The binder covers one face of a helix in a GntR family transcriptional regulator from Acidobacteriaceae, along with the loop and the edge of the strand that follow it. This surface mixes exposed hydrophobic side chains with charged ones. The binder is a helical minibinder of 64 residues. All structures and outcomes here are computed predictions, and none has been tested by experiment.

Target sequence: MTHSLNKRKETVAIDCTMDRESFVPLYLQIKSWLLSKIEAGQLSQGDVIPSETQFTSALRVSRGTVRQALFELRLEGYLVRKKGLGTFIGLSDSNMLRDSRC

Starting binder: SSEALLREFEREARSDPELAELWAEYENFKRMIEERLGGERAEAFLEQLMEEFLDTYLEIKRQQ

Folding the sequences together gives this model.
């Protein structure tokens, strides 16, 4: 059978449409979409997210736009980049900023 | 060494438009780290950032 999980770790499909008439910058729209997938349980801790190339191809946005979105999520603790493997939902999310959410 | 490669990357960015764009992006992300993080966490992110951008720099150079 196909085995999208077996060929390369498969990730969520990029099913959003960029709203180019919005005042919300495209990179923030990408951030919001990813956060919504995490909130919905479609991306869980340890899951790989789509690559930069998958984002630029699906959304027709620049690599700089995608890099900005993903980098900000990394700084905020939602994502971890593992060289050669991809970018993953991180082990330390925004609740770690406090800690408090045991 | 990674520091030596970074100096080469910066130097070449002065005369190569593609590398100049990459360098500007590196500097922007570096500033974001320094503005938002401190201490050991900032240091870890800066090291990771340098490695990622050096890998991209080397890939571009290989294709030239």
């Amino acid at each position: 059978m196909t085995h999208s999980l077996n060929k390369r770790k498969e990730t969520v499909a990029i099913d959003c449409t960029m709203d180019r008439e919005s005042f919300v910058p495209l990179y923030l729209q990408i951030k919001s979409w990813l956060l919504s997938k995490i909130e919905a349980g479609q991306l869980s801790q340890g899951d790989v997210i789509p690559s930069e190339t998958q984002f630029t191809s699906a959304l027709r946005v620049s690599r700089g736009t995608v890099r900005q979105a993903l980098f900000e999520l990394r700084l905020e603790g939602y994502l971890v980049r593992k060289k050669g493997l991809g970018t993953f939902i991180g082990l330390s999310d925004s609740n770690m900023l406090r800690d408090s959410r045991c | 060494s990674s520091e030596a490669l970074l100096r080469e990357f910066e130097r070449e960015a002065r005369s190569d438009p593609e590398l100049a764009e990459l360098w500007a992006e590196y500097e922007n992300f570096k500033r974001m780290i320094e503005e938002r993080l401190g201490g050991e966490r900032a240091e870890a992110f800066l090291e990771q950032l340098m490695e990622e951008f050096l890998d991209t720099y080397l890939e571009i150079k290989r294709q030239q």

At the start, binder helix 2 lies against target R67, Q68, F71, E72 and L75, while helix 3 meets F71, R74, L75, R81 and K83. Each variant is compared with the parent, the best design up to that point.

F29R+E52R changes binder F29, which rests against target R67, Q68 and F71, and binder E52, which forms a salt bridge with R74 and touches R81. The variant is predicted to bind much less strongly, and no reliable pose emerges. Both edits bring positive charge toward target arginines, so repulsion is plausible, though their effects cannot be separated.

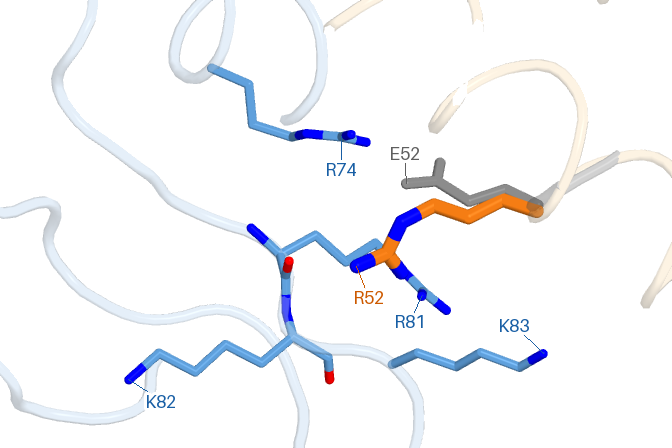
E52R laid onto the parent's pose near target R74, R81, K82 and K83, with the old side chain gray, the new one orange and target residues blue. Dashes in these pictures mark polar contacts in a single prediction; some don't hold up in repeat predictions, and the text doesn't count them.

F29W alone enlarges the ring that meets target R67, Q68 and F71. When it goes into the binder, predicted affinity falls sharply. The binder has no well-defined placement, perhaps because the indole is too bulky for a space that fits phenylalanine.

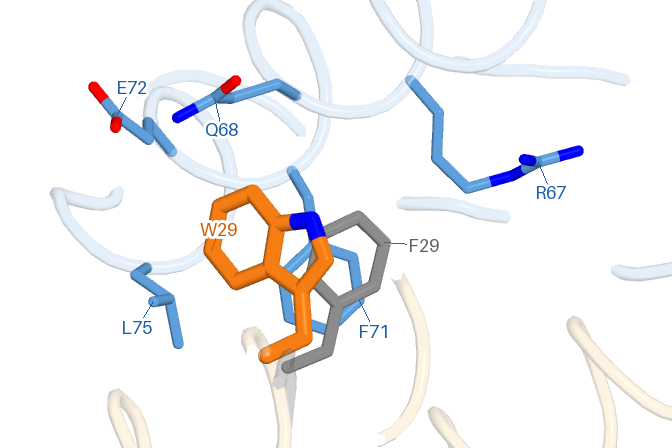
F29W with target R67, Q68, F71, E72 and L75.

F53Y adds a hydroxyl to a helix 3 residue with no lasting target contact. Modelled binding holds about steady. Y53 reaches target R67, and binder T56 hydrogen-bonds to that arginine, but binder E25 stops packing against it and M32 leaves target F71 and E72. The gains and losses may cancel.

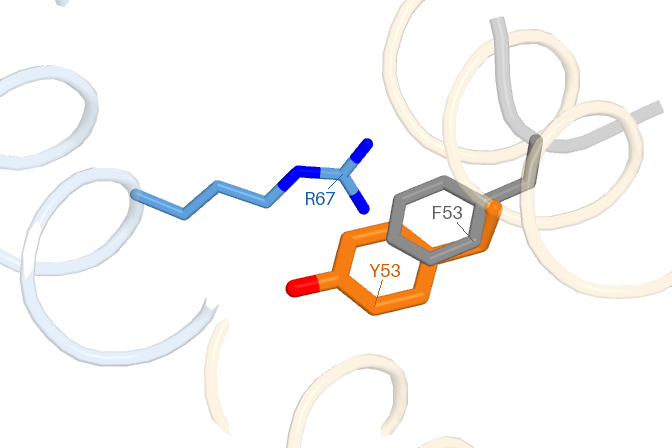
F53Y with target R67.

I33W+R41N alters binder I33, which sits against target F71, and binder R41, which hydrogen-bonds to the backbone of L75. Swapping these in is expected to leave a weaker binder. W33 spreads over target F71, E72 and L75, while N41 loses contact. The pose shifts, breaking the salt bridge from binder E25 to R67 and bringing binder E52 near the target's own E52. These costs may outweigh the wider hydrophobic contact.

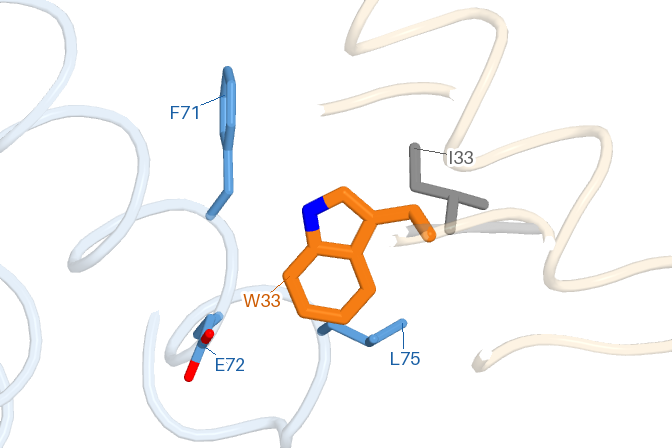
I33W with target F71, E72 and L75, the old binder laid onto the new pose.

D16N neutralizes a binder loop residue that has no regular contact with the target. The variant is predicted to bind about as strongly. N16 also stays clear, so this charge seems to matter little.

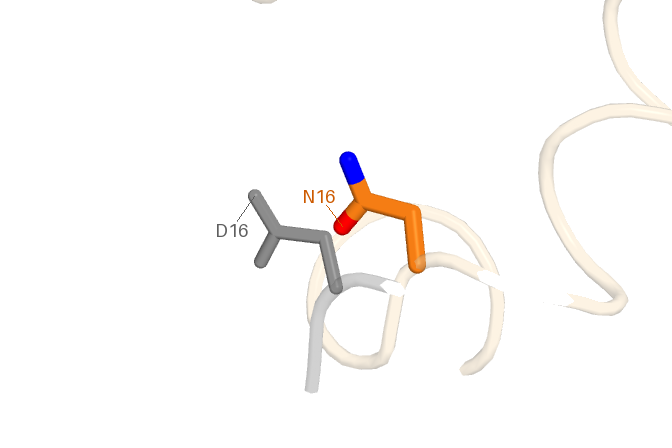
D16N, with no target residue close enough to draw.

F29Y puts a hydroxyl on the ring lying against target R67, Q68 and F71. Predicted affinity falls. Y29 keeps those contacts and adds a hydrogen bond to the Q68 backbone, which may not repay the cost of crowding a polar group into this space.

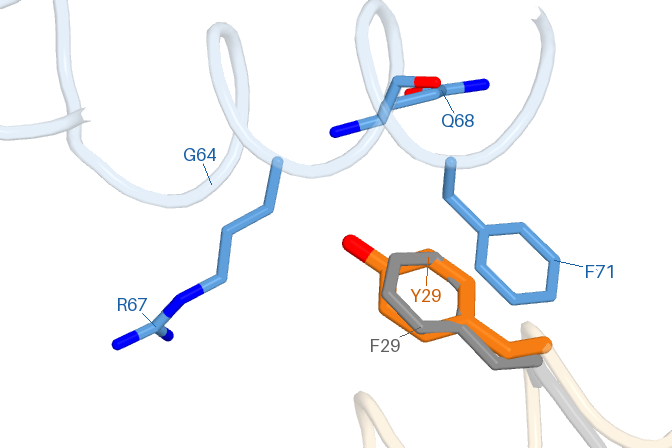
F29Y with target G64, R67, Q68 and F71.

R41Q+E52M replaces the binder residues that bond to the backbone of target L75 and the side chain of R74. Computed binding declines steeply, and the pose is uncertain. Glutamine has less reach than arginine and methionine cannot form a salt bridge, so either edit could contribute.

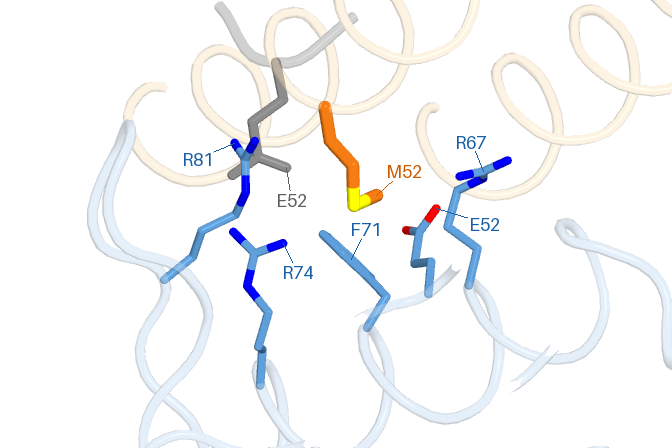
E52M with target E52, R67, F71, R74 and R81.

E52L changes only the binder glutamate beside target R74 and R81. Swapping it in is expected to leave a far weaker binder, with no dependable pose. Leucine offers packing, but these arginines apparently need a negative partner.

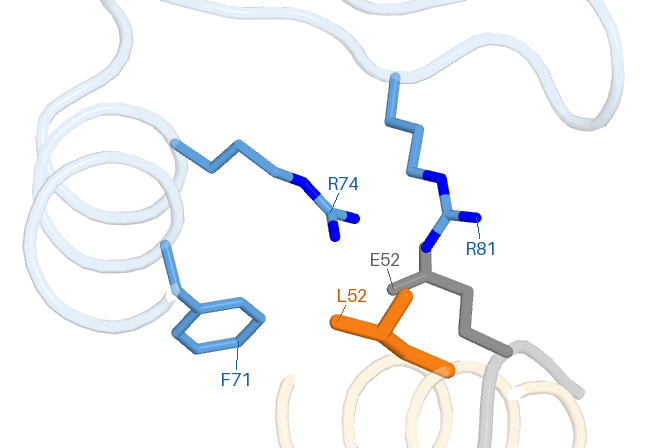
E52L with target F71, R74 and R81.

I33M exchanges the branched binder side chain against target F71 for a longer, flexible one. The variant is expected to bind much less strongly. With no trustworthy pose the cause is unclear, but the position may prefer isoleucine's compact shape to both methionine and tryptophan.

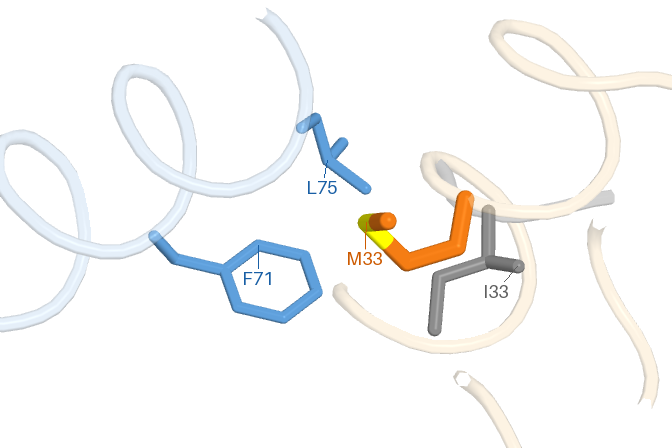
I33M laid onto the parent's pose, with target F71 and L75.

E27Q removes a negative charge from a helix 2 position that makes no consistent target contact. Predicted affinity rises, and the variant becomes the parent. Q27 does not engage the target either, so the contacts do not explain the gain.

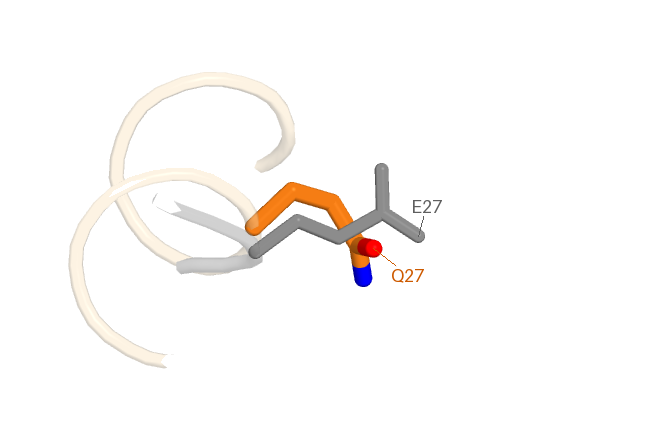
E27Q, with no target residue near enough to show.

E52Y replaces the binder glutamate, which in this parent forms salt bridges with target R74 and R81. Modelled binding declines greatly. Y52 touches R81 and hydrogen-bonds to target E52 and R67, while binder E25 loses its packing against R67 and M32 leaves L75. Neutral hydrogen bonds seem a poor substitute for charge pairing here.

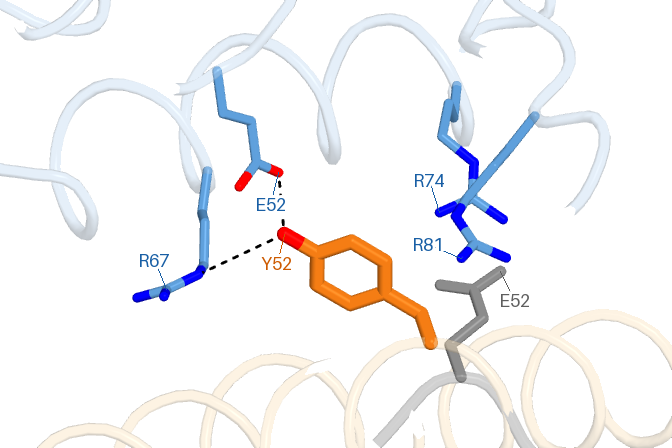
E52Y with target E52, R67, R74 and R81.

L22Y+E52Q changes binder L22, which only grazes target R67, and the glutamate paired with R74 and R81. The pair is expected to leave a much weaker binder. No convincing pose forms. The lost charge is a likely cause, and the tyrosine's own effect is unknown.

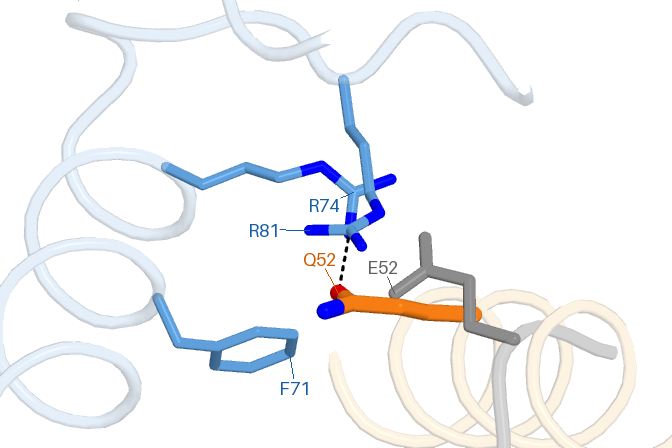
E52Q with target F71, R74 and R81.

F45M replaces the helix 3 ring that lies over target R74 and L75. The variant is predicted to bind more strongly, and it becomes the parent. M45 keeps the same partners, and binder R41 gains a hydrogen bond to the R74 backbone. The slimmer, flexible side chain may let this end of the helix settle more comfortably.

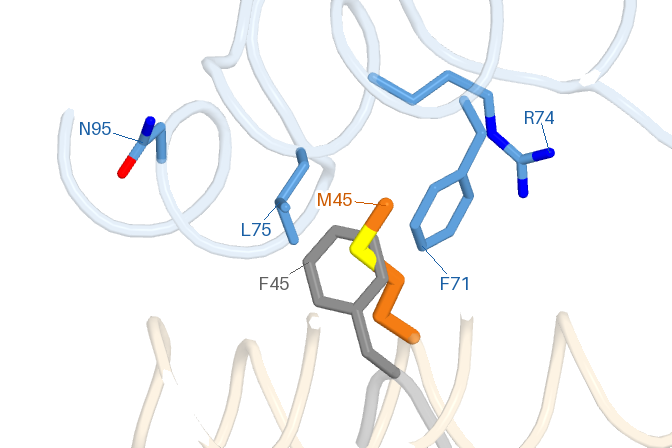
F45M with target F71, R74, L75 and N95.

N28D+E52N adds a charge at binder N28, which brushes target Q68, and removes the one facing R74 and R81. Predicted affinity drops a long way, and the binder's placement is unresolved. The edits are not separated, but an acid on helix 2 is unlikely to replace one aimed directly at these arginines.

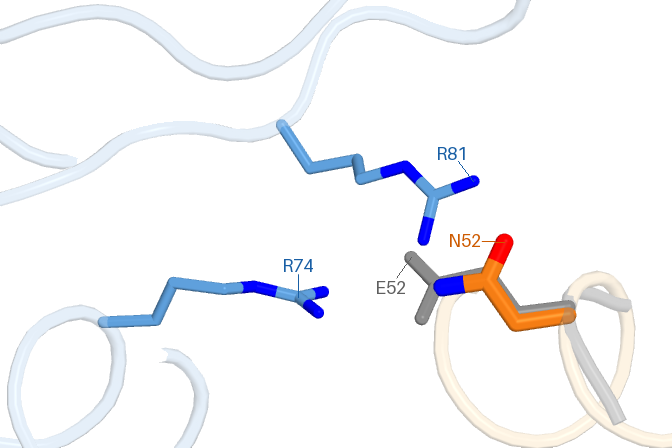
E52N laid onto the parent's pose, with target R74 and R81.

R36N+T56L shortens binder R36, which touches target L75, and makes T56, which has no stable contact, more hydrophobic. Computed binding improves, and both edits pass into the parent. N36 still touches L75 and L56 now lies against target R67, although binder M45 loses contact with R74. Leucine may cover the arginine's nonpolar stem, and losing R36 may suit a positively charged target surface, but neither edit is tested alone.

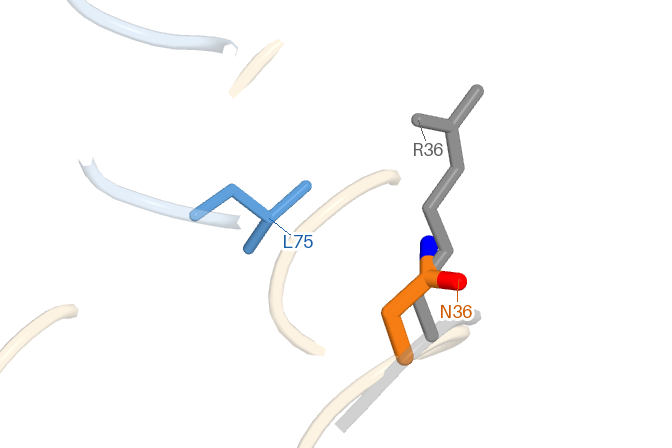
R36N with target L75.

F29R+E52Q replaces the binder ring against target R67, Q68 and F71 and the acid beside R74 and R81. Swapping these in is expected to leave a far weaker binder. The pose is again uncertain, plausibly because aromatic packing and charge pairing are lost together.

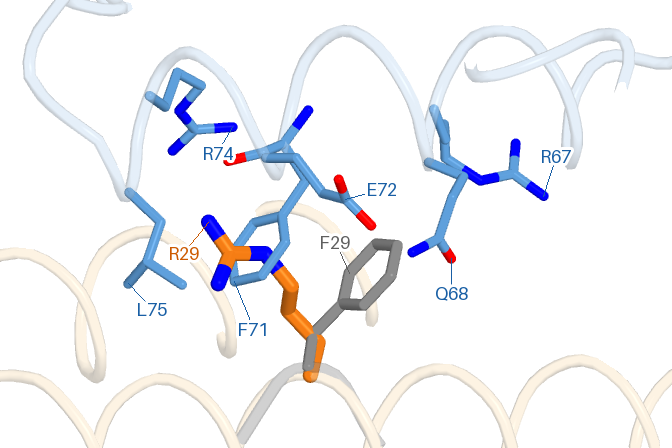
F29R laid onto the parent's pose, with target R67, Q68, F71, E72, R74 and L75.

E52Q alone keeps the shape of the binder side chain facing target R74 and R81 but removes its charge. The variant is predicted to bind much less strongly and has no reliable pose. Because glutamine so closely resembles glutamate, this is the clearest sign that the charge itself matters.

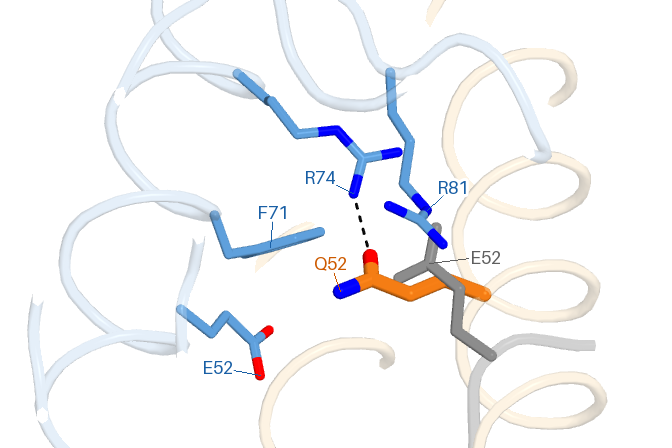
E52Q with target E52, F71, R74 and R81.

E59D shortens an acidic helix 3 residue that has no persistent target contact. Predicted affinity holds at about the same level. D59 makes no lasting contact either, so length seems unimportant here.

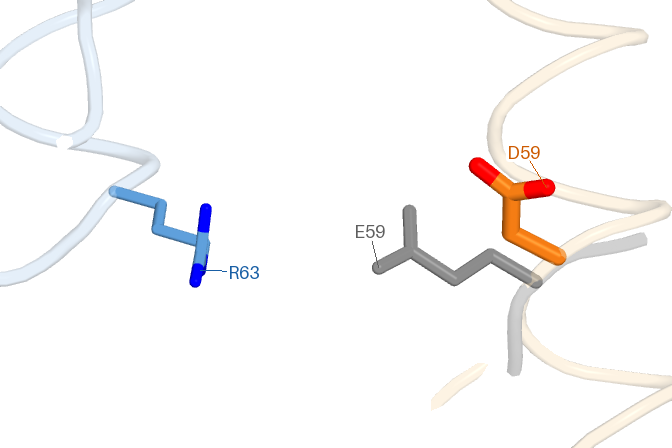
E59D with target R63.

L5A+Q48E trims binder L5, off the interface in helix 1, and charges binder Q48, which hydrogen-bonds to target R74 and the backbone of R81. Modelled binding holds roughly steady, so the parent stays. A5 remains out of contact and E48 only skims R74, while binder M45 picks up F71 and R74. The added packing may offset the lost hydrogen bonds.

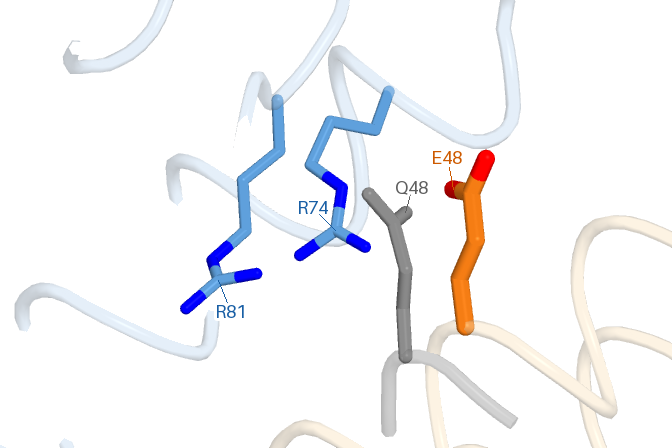
Q48E with target R74 and R81.

The best design carries E27Q, R36N, F45M and T56L. It is predicted to bind far more strongly than the starting binder, and its interface is modelled with confidence.

Final binder: SSEALLREFEREARSDPELAELWAEYQNFKRMIEENLGGERAEAMLEQLMEEFLDLYLEIKRQQ

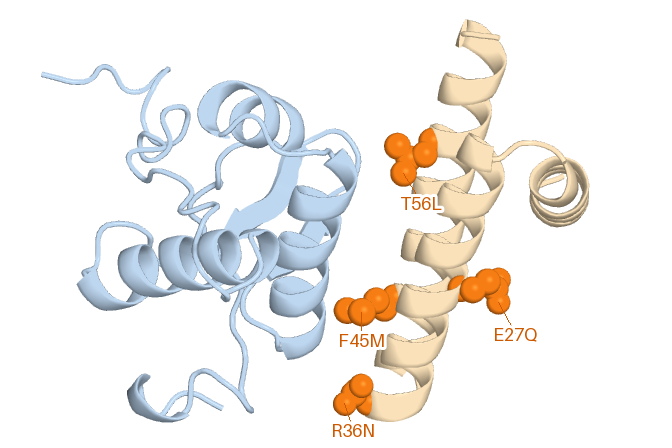
The final complex, with the target pale blue, the binder pale orange and side chains that differ from the start as orange spheres.

The predictions favor a binder that covers target F71 and L75 with hydrophobic side chains and meets the surrounding arginines with acids. Binder F29, M32, I33 and L49 surround F71, while M32, N36, L37 and M45 cover L75. Fit appears to matter more than bulk: phenylalanine is preferred at 29, isoleucine at 33 and methionine over phenylalanine at 45.

Around this core, the predictions favor glutamate at binder position 52, paired with target R74 and R81. Binder E25 and L56 flank target R67, R41 bonds to the backbone of R74 and L75, and Q48 bonds to R74 and the R81 backbone. Glutamine is favored at 27 for reasons the contacts do not show.

The edits to avoid are neutral or positive side chains at binder position 52, larger or more polar ones at 29, and longer or bulkier ones at 33. An extra hydrogen bond or a wider contact does not by itself raise predicted affinity.